# Side-chain edits in a minibinder against a bacterial DUF35 protein

A binder to this site on a bacterial DUF35 domain-containing protein faces a problem of mixed chemistry. Its helices must cover strands on which greasy side chains lie among serines and threonines, while also meeting loops that carry aromatic and charged groups. Burying a nonpolar surface releases water, but burying a polar group without a partner costs energy.

The structures and binding changes described here are all computed predictions, not measurements.

Target sequence: MKNISFPEPTITPTSQPFWDKINQQQFYLPQCQDCKKWIFYPREHCPHCFGSELTWKQASGEGRLKTWSIVHRAGHPAWQEKVPYVVGIVELEEGPSLLTHLLIDNQQLRYQLPVTISYQQLDERYLPFFKKKGD

Starting minibinder, 93 residues: MERFFKKLLRRLRKLEEEIEDEEAKEKFRRVMEAAENQDLEEFERALRDLILYLYAMVTSGGGDPEKIMEVIYELLDIYDAFMEFVEELEKNQ

Predicted complex (target, then binder):
Amino acid sequence: MKNISFPEPTITPTSQPFWDKINQQQFYLPQCQDCKKWIFYPREHCPHCFGSELTWKQASGEGRLKTWSIVHRAGHPAWQEKVPYVVGIVELEEGPSLLTHLLIDNQQLRYQLPVTISYQQLDERYLPFFKKKGD
Amino acid sequence: MERFFKKLLRRLRKLEEEIEDEEAKEKFRRVMEAAENQDLEEFERALRDLILYLYAMVTSGGGDPEKIMEVIYELLDIYDAFMEFVEELEKNQ
Repeated sequence: MKNISFPEPTITPTSQPFWDKINQQQFYLPQCQDCKKWIFYPREHCPHCFGSELTWKQASGEGRLKTWSIVHRAGHPAWQEKVPYVVGIVELEEGPSLLTHLLIDNQQLRYQLPVTISYQQLDERYLPFFKKKGD
Repeated sequence: MERFFKKLLRRLRKLEEEIEDEEAKEKFRRVMEAAENQDLEEFERALRDLILYLYAMVTSGGGDPEKIMEVIYELLDIYDAFMEFVEELEKNQ
């Protein structure tokens, strides 16, 4: 009997604070102190103005669905029992886009659907999936 | 428009070289062809398809996850830059 767990994103020293907060069911993102833009993927410098003064701040976890794909055929055996599943790009209220799994019925998927973060426990960790707002 | 896509093509070629998966390389070529043709609608569709494919691949245990995620985040930056470029074109029309 296989114990197949979902693969996790790689945690680096730069991304560690994000995952620490996710594991506490809190959603934190870097905000550049020079230009005030929010940044999704952990980096040492702001991609907008190249400033290095980034501060971790709690983000709302709210956004709107931009696009999605319904995965019917897994590229790896670990996911074959999980198909079909939905992945998509969410534009956060704070501005950045992020890519994650969507816990949304196929019939409800539409451009600009309001969505909110849903922390999903997988083994000993949480993952920041998104669901339809109001569910 | 031509200068914007020329810059993106350089970034896309570099990113494609970091990926070994053949289907991913084919999706990269589709994005680059759309950029060469300056086809805004196709570029967006191809780019999102590539991003979603790579994410499904890494979450399924395919490839080197650290490298693939770095590529994904570069592609998301390109996606955001593209959307800003389209918005700027519409404002200047």

The binder meets the target through helices 3 and 4. Each step edits the current lead, the best design so far, and is compared with it. Edited positions always belong to the binder.

## Step 1: R48K+E66F

R48, on helix 3, rests against target T67, while E66, on helix 4, grazes target T10. The predicted annotation for R48K+E66F is affinity-neutral, and the current lead stands. K48 keeps both the contact and the positive charge. F66 settles onto target T10, but helix 3 loses some packing, so the changes may offset one another.

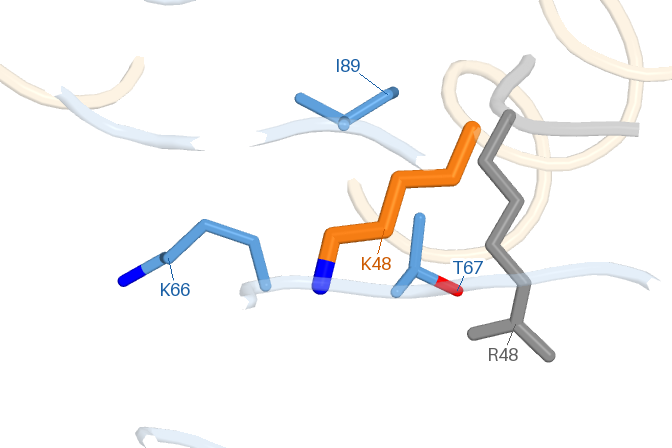
R48K beside target K66, T67 and I89, with the old side chain in gray, the new one in orange and target residues in blue. The close-ups each come from a single predicted structure, whose polar contacts are dashed; some don't hold up in repeat predictions, and the text doesn't count them.

## Step 2: E66Y+Y73M

E66 lies at the margin, whereas Y73, also on helix 4, packs against target F40 and Y41. The E66Y+Y73M pair is predicted to compromise affinity and is dropped. No reliable bound arrangement emerges. Since position 66 has just tolerated a ring, removing Y73 from its aromatic partners is the likelier cause.

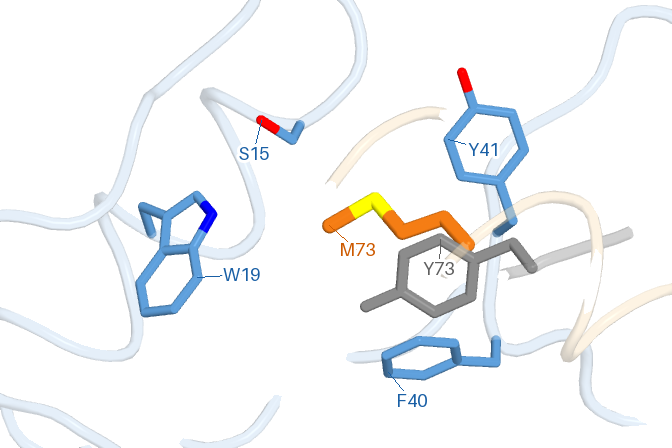
Y73M with target S15, W19, F40 and Y41.

## Step 3: T59W+S60L

On helix 3, T59 makes a backbone hydrogen bond to target W79 and touches target H101. S60 brushes target G75, H76, W79 and Y85. In the modelled complex, T59W+S60L is an affinity-reducing change and is discarded. The binder's placement becomes uncertain. Two larger side chains may crowd this loop, though neither can be blamed individually.

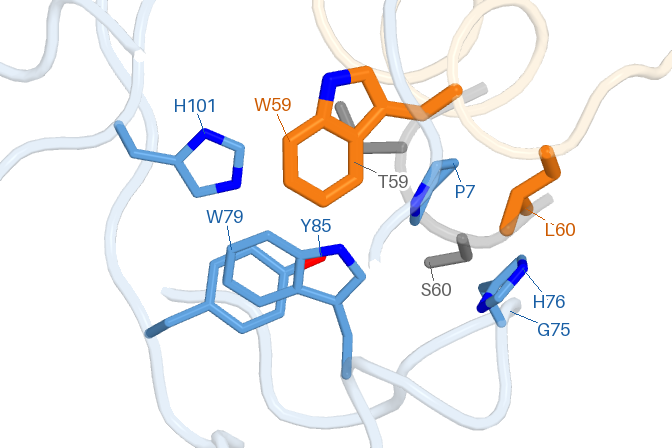
T59W+S60L with target G75, H76, W79, Y85 and H101.

## Step 4: E66Q+D77S

Both edits remove a negative charge from helix 4, where E66 skims target T10 and D77 forms a salt bridge with target R43. The computed annotation for E66Q+D77S is affinity-reducing, so neither edit is kept. The complex is no longer well defined. Serine cannot replace the ion pair, which plausibly explains the loss.

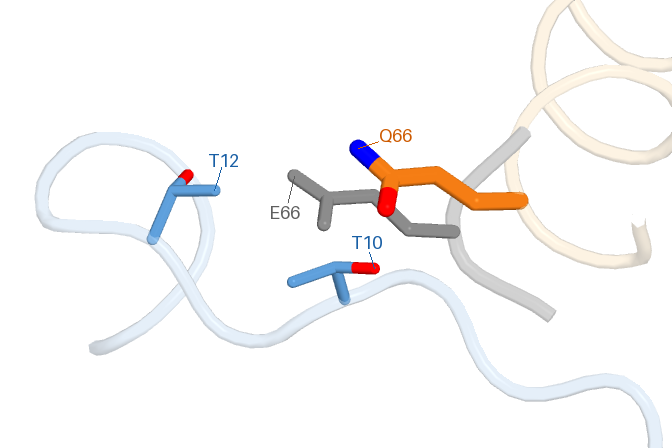
E66Q with target T10 and T12.

## Step 5: L76R+D80W

On helix 4, L76 lightly touches target I89 and L99, and D80 hydrogen-bonds to target S97. L76R+D80W is predicted to compromise affinity severely and is rejected. No dependable pose remains. A charge beside nonpolar residues could be responsible, as could a bulky indole replacing a small hydrogen-bond acceptor.

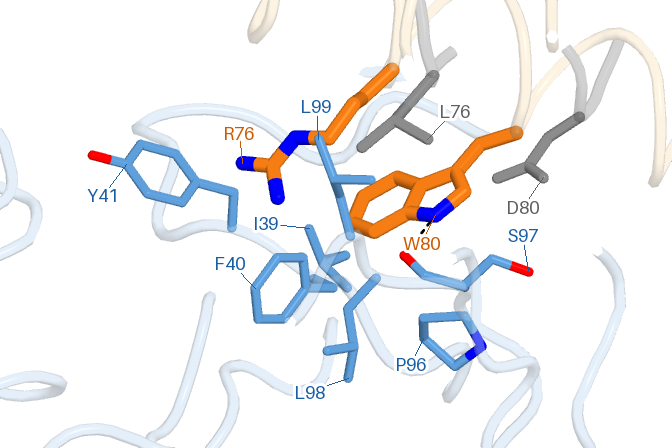
L76R+D80W with target F40, Y41, P96, S97, L98 and L99.

## Step 6: E66Q

This edit turns the acid bordering target T10 into an amide. For the modelled complex, E66Q is an affinity-neutral change, leaving the current lead in place. Q66 makes the same glancing contact, so the charge appears dispensable. This points to D77S as the harmful edit in step 4.

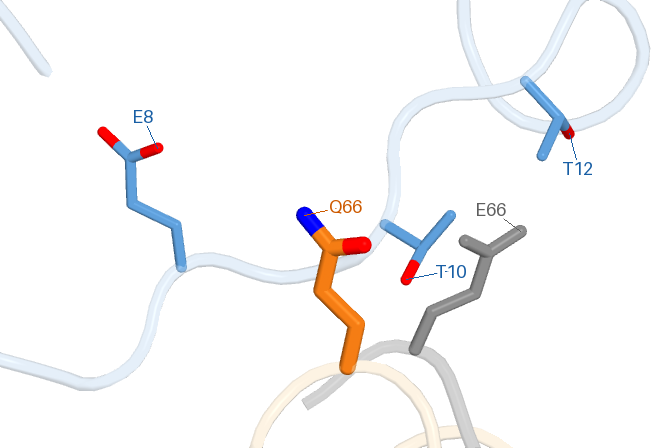
E66Q with target E8, T10 and T12.

## Step 7: R48E+G61A

R48 lies against target T67, and G61, further along helix 3, grazes target H76 and W79. The predicted annotation for R48E+G61A is strongly affinity-enhancing, and the variant becomes the current lead.

E48 still packs on target T67 and A61 scarcely reaches target H76, so contacts do not explain the gain. Reversing the charge may suit the nearby target K66, and alanine may steady the helix, but this step cannot separate the two.

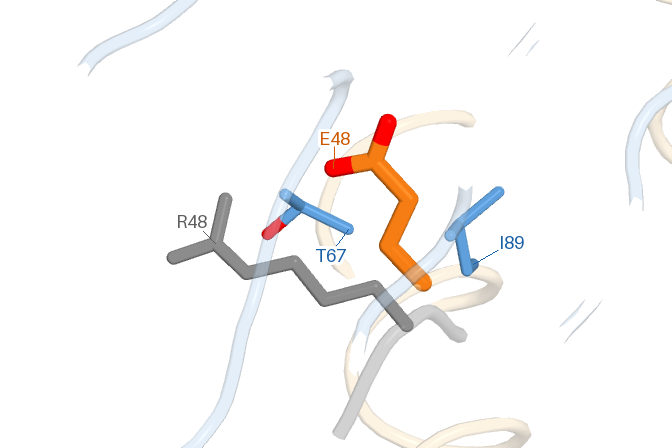
R48E with target T67 and I89.

## Step 8: I51F+S60K

In the current lead, I51 of helix 3 packs on target I89 and L99, and S60 on target G75. I51F+S60K is expected to compromise affinity and is set aside. F51 keeps both partners, but K60 only skims the loop. Binder L52 also loses target G88, and binder T59 its hydrogen bond to target Y85. Either larger side chain might shift the helix.

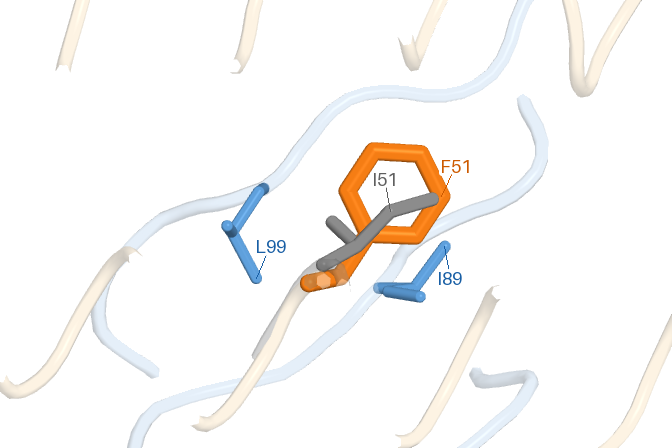
I51F with target I89 and L99.

## Step 9: Y55F+L76Q

Y55, on helix 3, covers target V87, L99 and H101, while L76 lightly contacts target S97, L98 and L99. In the predicted complex, Y55F+L76Q is an affinity-reducing change and is not retained. F55 preserves the ring's contacts and adds target T100. Q76 reaches target F40 and hydrogen-bonds to the backbone of target S97. These gains do not account for the decline, which may reflect the missing hydroxyl or an amide in greasy surroundings.

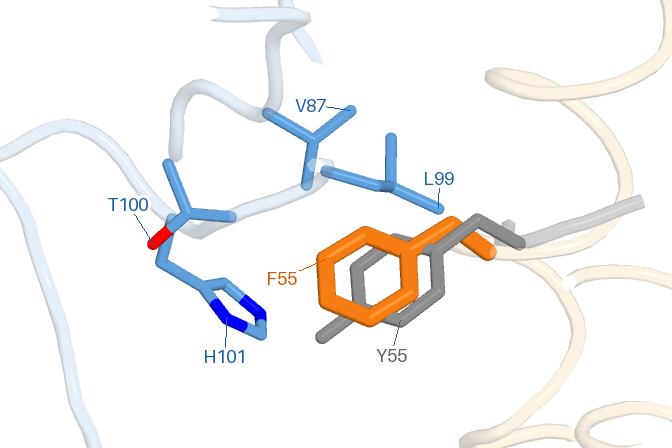
Y55F with target V87, L99, T100 and H101.

## Step 10: A56I+E66Q

A56, on helix 3, has no persistent target contact, and E66 now rests on target T10. The computed annotation for A56I+E66Q is affinity-enhancing, and both edits enter the current lead.

I56 reaches target V71 and V87, while Q66 stays on target T10. Because E66Q alone was neutral in step 6, the gain probably comes from isoleucine covering two valines that alanine could not reach.

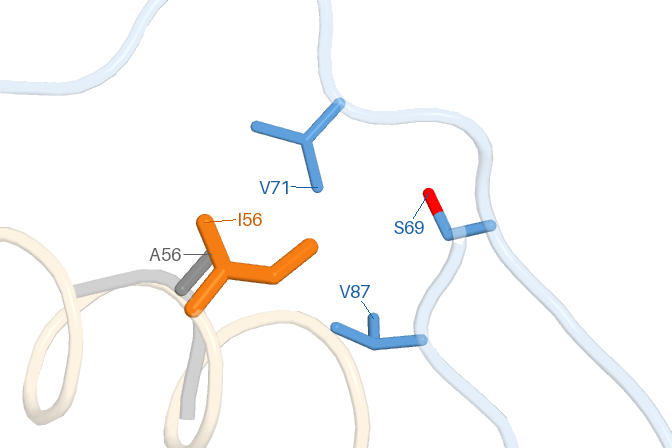
A56I with target S69, V71 and V87.

## Step 11: I51P+L52Y

These helix 3 neighbours lie across the target's strands, I51 on I89 and L99, and L52 on W68, S69, V87 and G88. I51P+L52Y is predicted to compromise affinity heavily and is discarded. Y52 packs widely and makes new hydrogen bonds, but P51 retains only a trace of contact with target L99, and binder I56 loses target V87. Proline lacks the amide hydrogen that a helix needs, so distortion is plausible, although the tyrosine may also crowd the site.

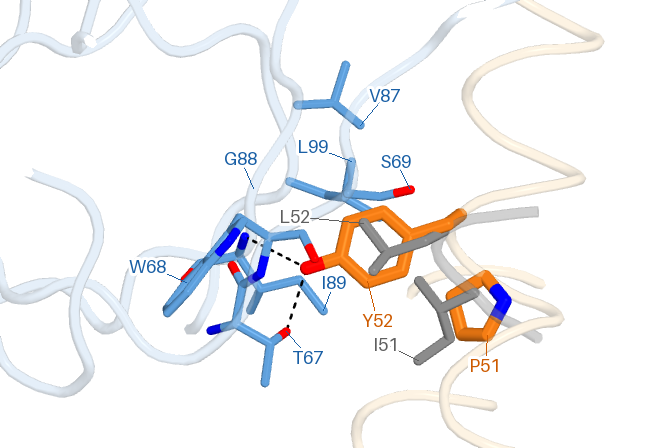
I51P+L52Y with target T67, W68, S69, V87, G88, I89 and L99.

## Step 12: Y55M+L76F

Y55 spans target V87, L99, T100 and H101, and L76 sits loosely beside target I89 and S97 through L99. For the modelled complex, Y55M+L76F is a strongly affinity-reducing change and is dropped. No convincing pose is found. Methionine lacks tyrosine's flat ring and hydroxyl, and phenylalanine may not fit the leucine's space. Either could contribute.

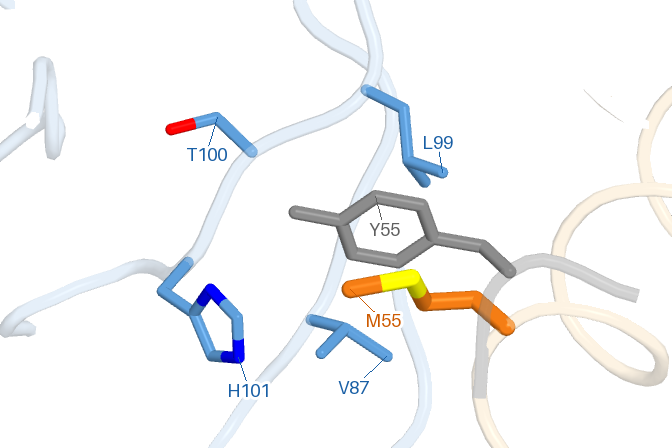
Y55M with target V87, L99, T100 and H101.

## Step 13: V58Y+S60F

V58, on helix 3, makes no lasting target contact. S60 packs on target A74 and forms backbone-to-backbone hydrogen bonds with target G75 and H76. The predicted annotation for V58Y+S60F is strongly affinity-reducing, and the current lead is unchanged. Y58 merely grazes target P7 and E8. F60 lies on target A74 and G75 without the backbone bonds, suggesting that the added bulk holds the two main chains apart.

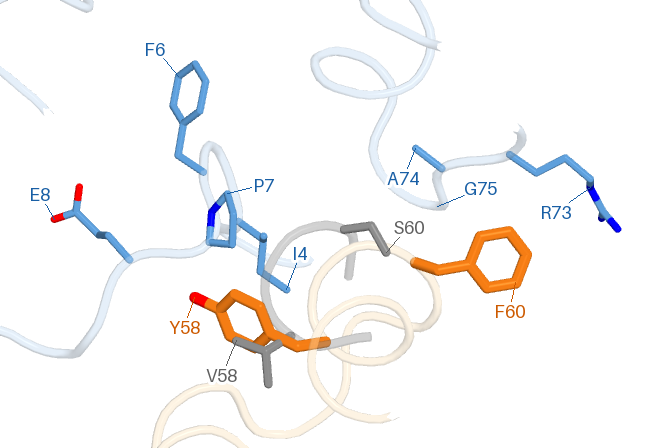
V58Y+S60F with target P7, E8, A74 and G75.

## Step 14: Y79K

Binder Y79, on helix 4, packs against target S97. The Y79K edit is predicted to compromise affinity sharply and is rejected. K79 gives up that contact and brings a positive charge close to target K66. Repulsion and lost packing probably both matter, and a new salt bridge from binder E44 to the same lysine does not compensate.

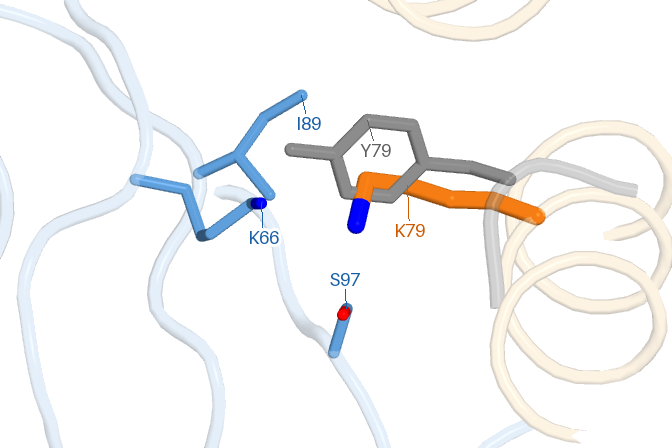
Y79K with target K66, I89 and S97.

## Step 15: S60E+E84D

S60 holds the target's A74 to H76 loop, and E84, on helix 4, pairs with target K37. In the computed complex, S60E+E84D is an affinity-neutral change and is not carried forward. D84 keeps the salt bridge. E60 stays on target A74 and hydrogen-bonds to target Y85 and the backbone of target G75. A longer side chain thus seems acceptable here if it supplies polar contacts.

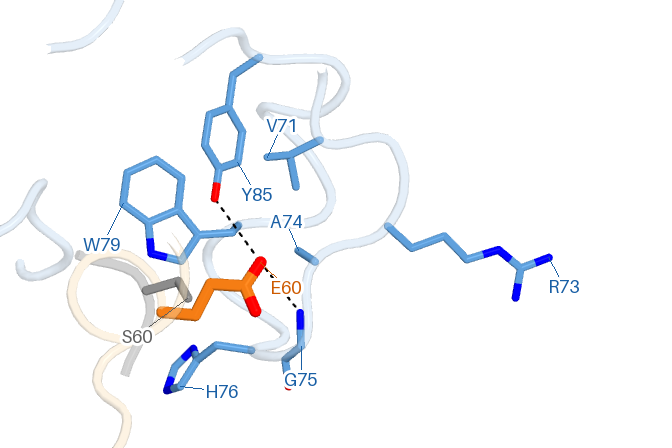
S60E with target A74, G75, H76 and Y85.

## Step 16: I51L

This edit moves the branch point of the side chain packed on target I89 and L99. The predicted annotation for I51L is affinity-enhancing, and it joins the current lead.

L51 keeps both partners, while binder E48 gains contact with target I89 and binder L76 closes onto target S97 and L99. Leucine has the same volume as isoleucine but favors helices more, and its shape may let both helices sit more snugly.

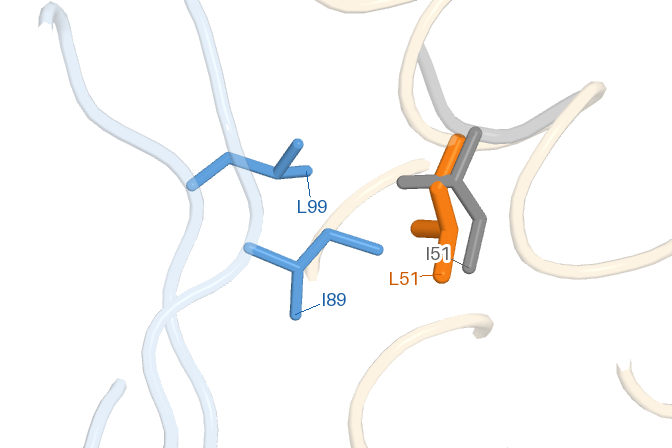
I51L with target I89 and L99.

## Step 17: A61G+V86K

A61 brushes target H76, while V86, on helix 4, has no stable target contact. A61G+V86K is predicted to spare affinity, and the current lead is kept. Neither new residue engages the target, and binder T59 loses its backbone bond to target W79. Since glycine returns at little apparent cost, R48E probably supplied most of the gain in step 7, although V86K clouds the comparison.

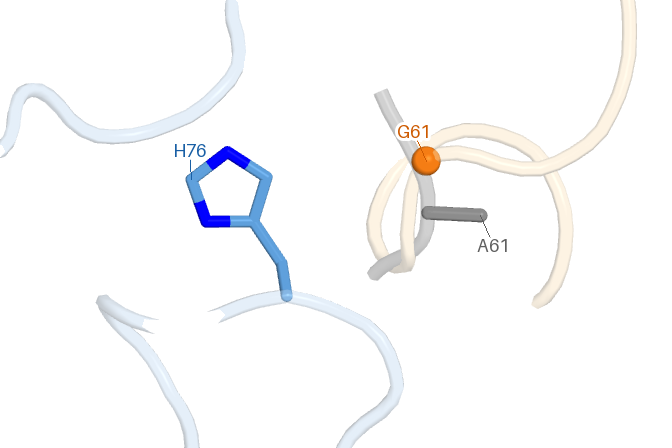
A61G with target H76.

## The resulting design

The best design overall comes from step 16 and carries R48E+I51L+A56I+G61A+E66Q. Its interface is modelled with confidence, and its predicted binding is far better than that of the starting design.

Final sequence: MERFFKKLLRRLRKLEEEIEDEEAKEKFRRVMEAAENQDLEEFERALEDLLLYLYIMVTSAGGDPQKIMEVIYELLDIYDAFMEFVEELEKNQ

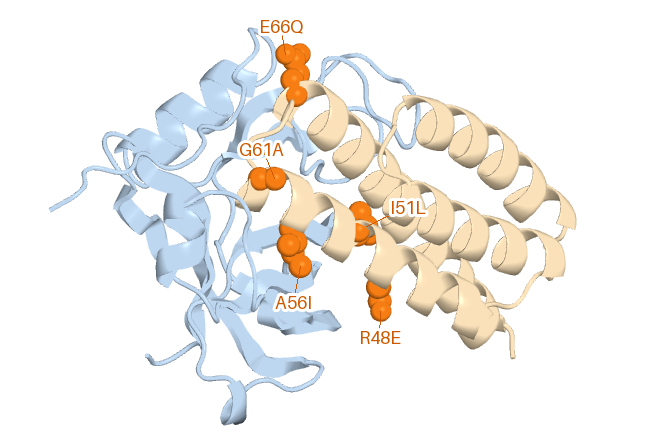
The whole final complex, with the target in pale blue, the binder in pale orange and side chains that differ from the start as orange spheres.

## What this target wants from a binder

On helix 3, the predictions favor an aliphatic core: L51 on target I89 and L99, L52 across target W68, S69, V87 and G88, and I56 on target V71 and V87. Binder Y55 adds a ring over target L99 and a hydrogen bond to target H101. Beside this core, an acid appears preferable at position 48, and T59 and a serine or glutamate at 60 provide hydrogen bonds to the adjoining target loop region.

On helix 4, they favor keeping aromatic Y73 against target F40 and Y41, leucine at 76 against target L99, and Y79 and D80 at target S97. Acids at 77 and 84 pair with target R43 and K37. Binder positions 61, 66 and 86 appear more permissive.

The predictions argue against positive charge near target K66 and against removing the acid at 77. Proline at 51, bulky hydrophobic residues at 58 to 60, and replacements of Y55, Y73, L76 or D80 also warrant caution, although that evidence comes only from paired edits. Extra contacts alone do not ensure better predicted binding, and the favored changes complete the nonpolar packing while leaving the surrounding polar anchors in place.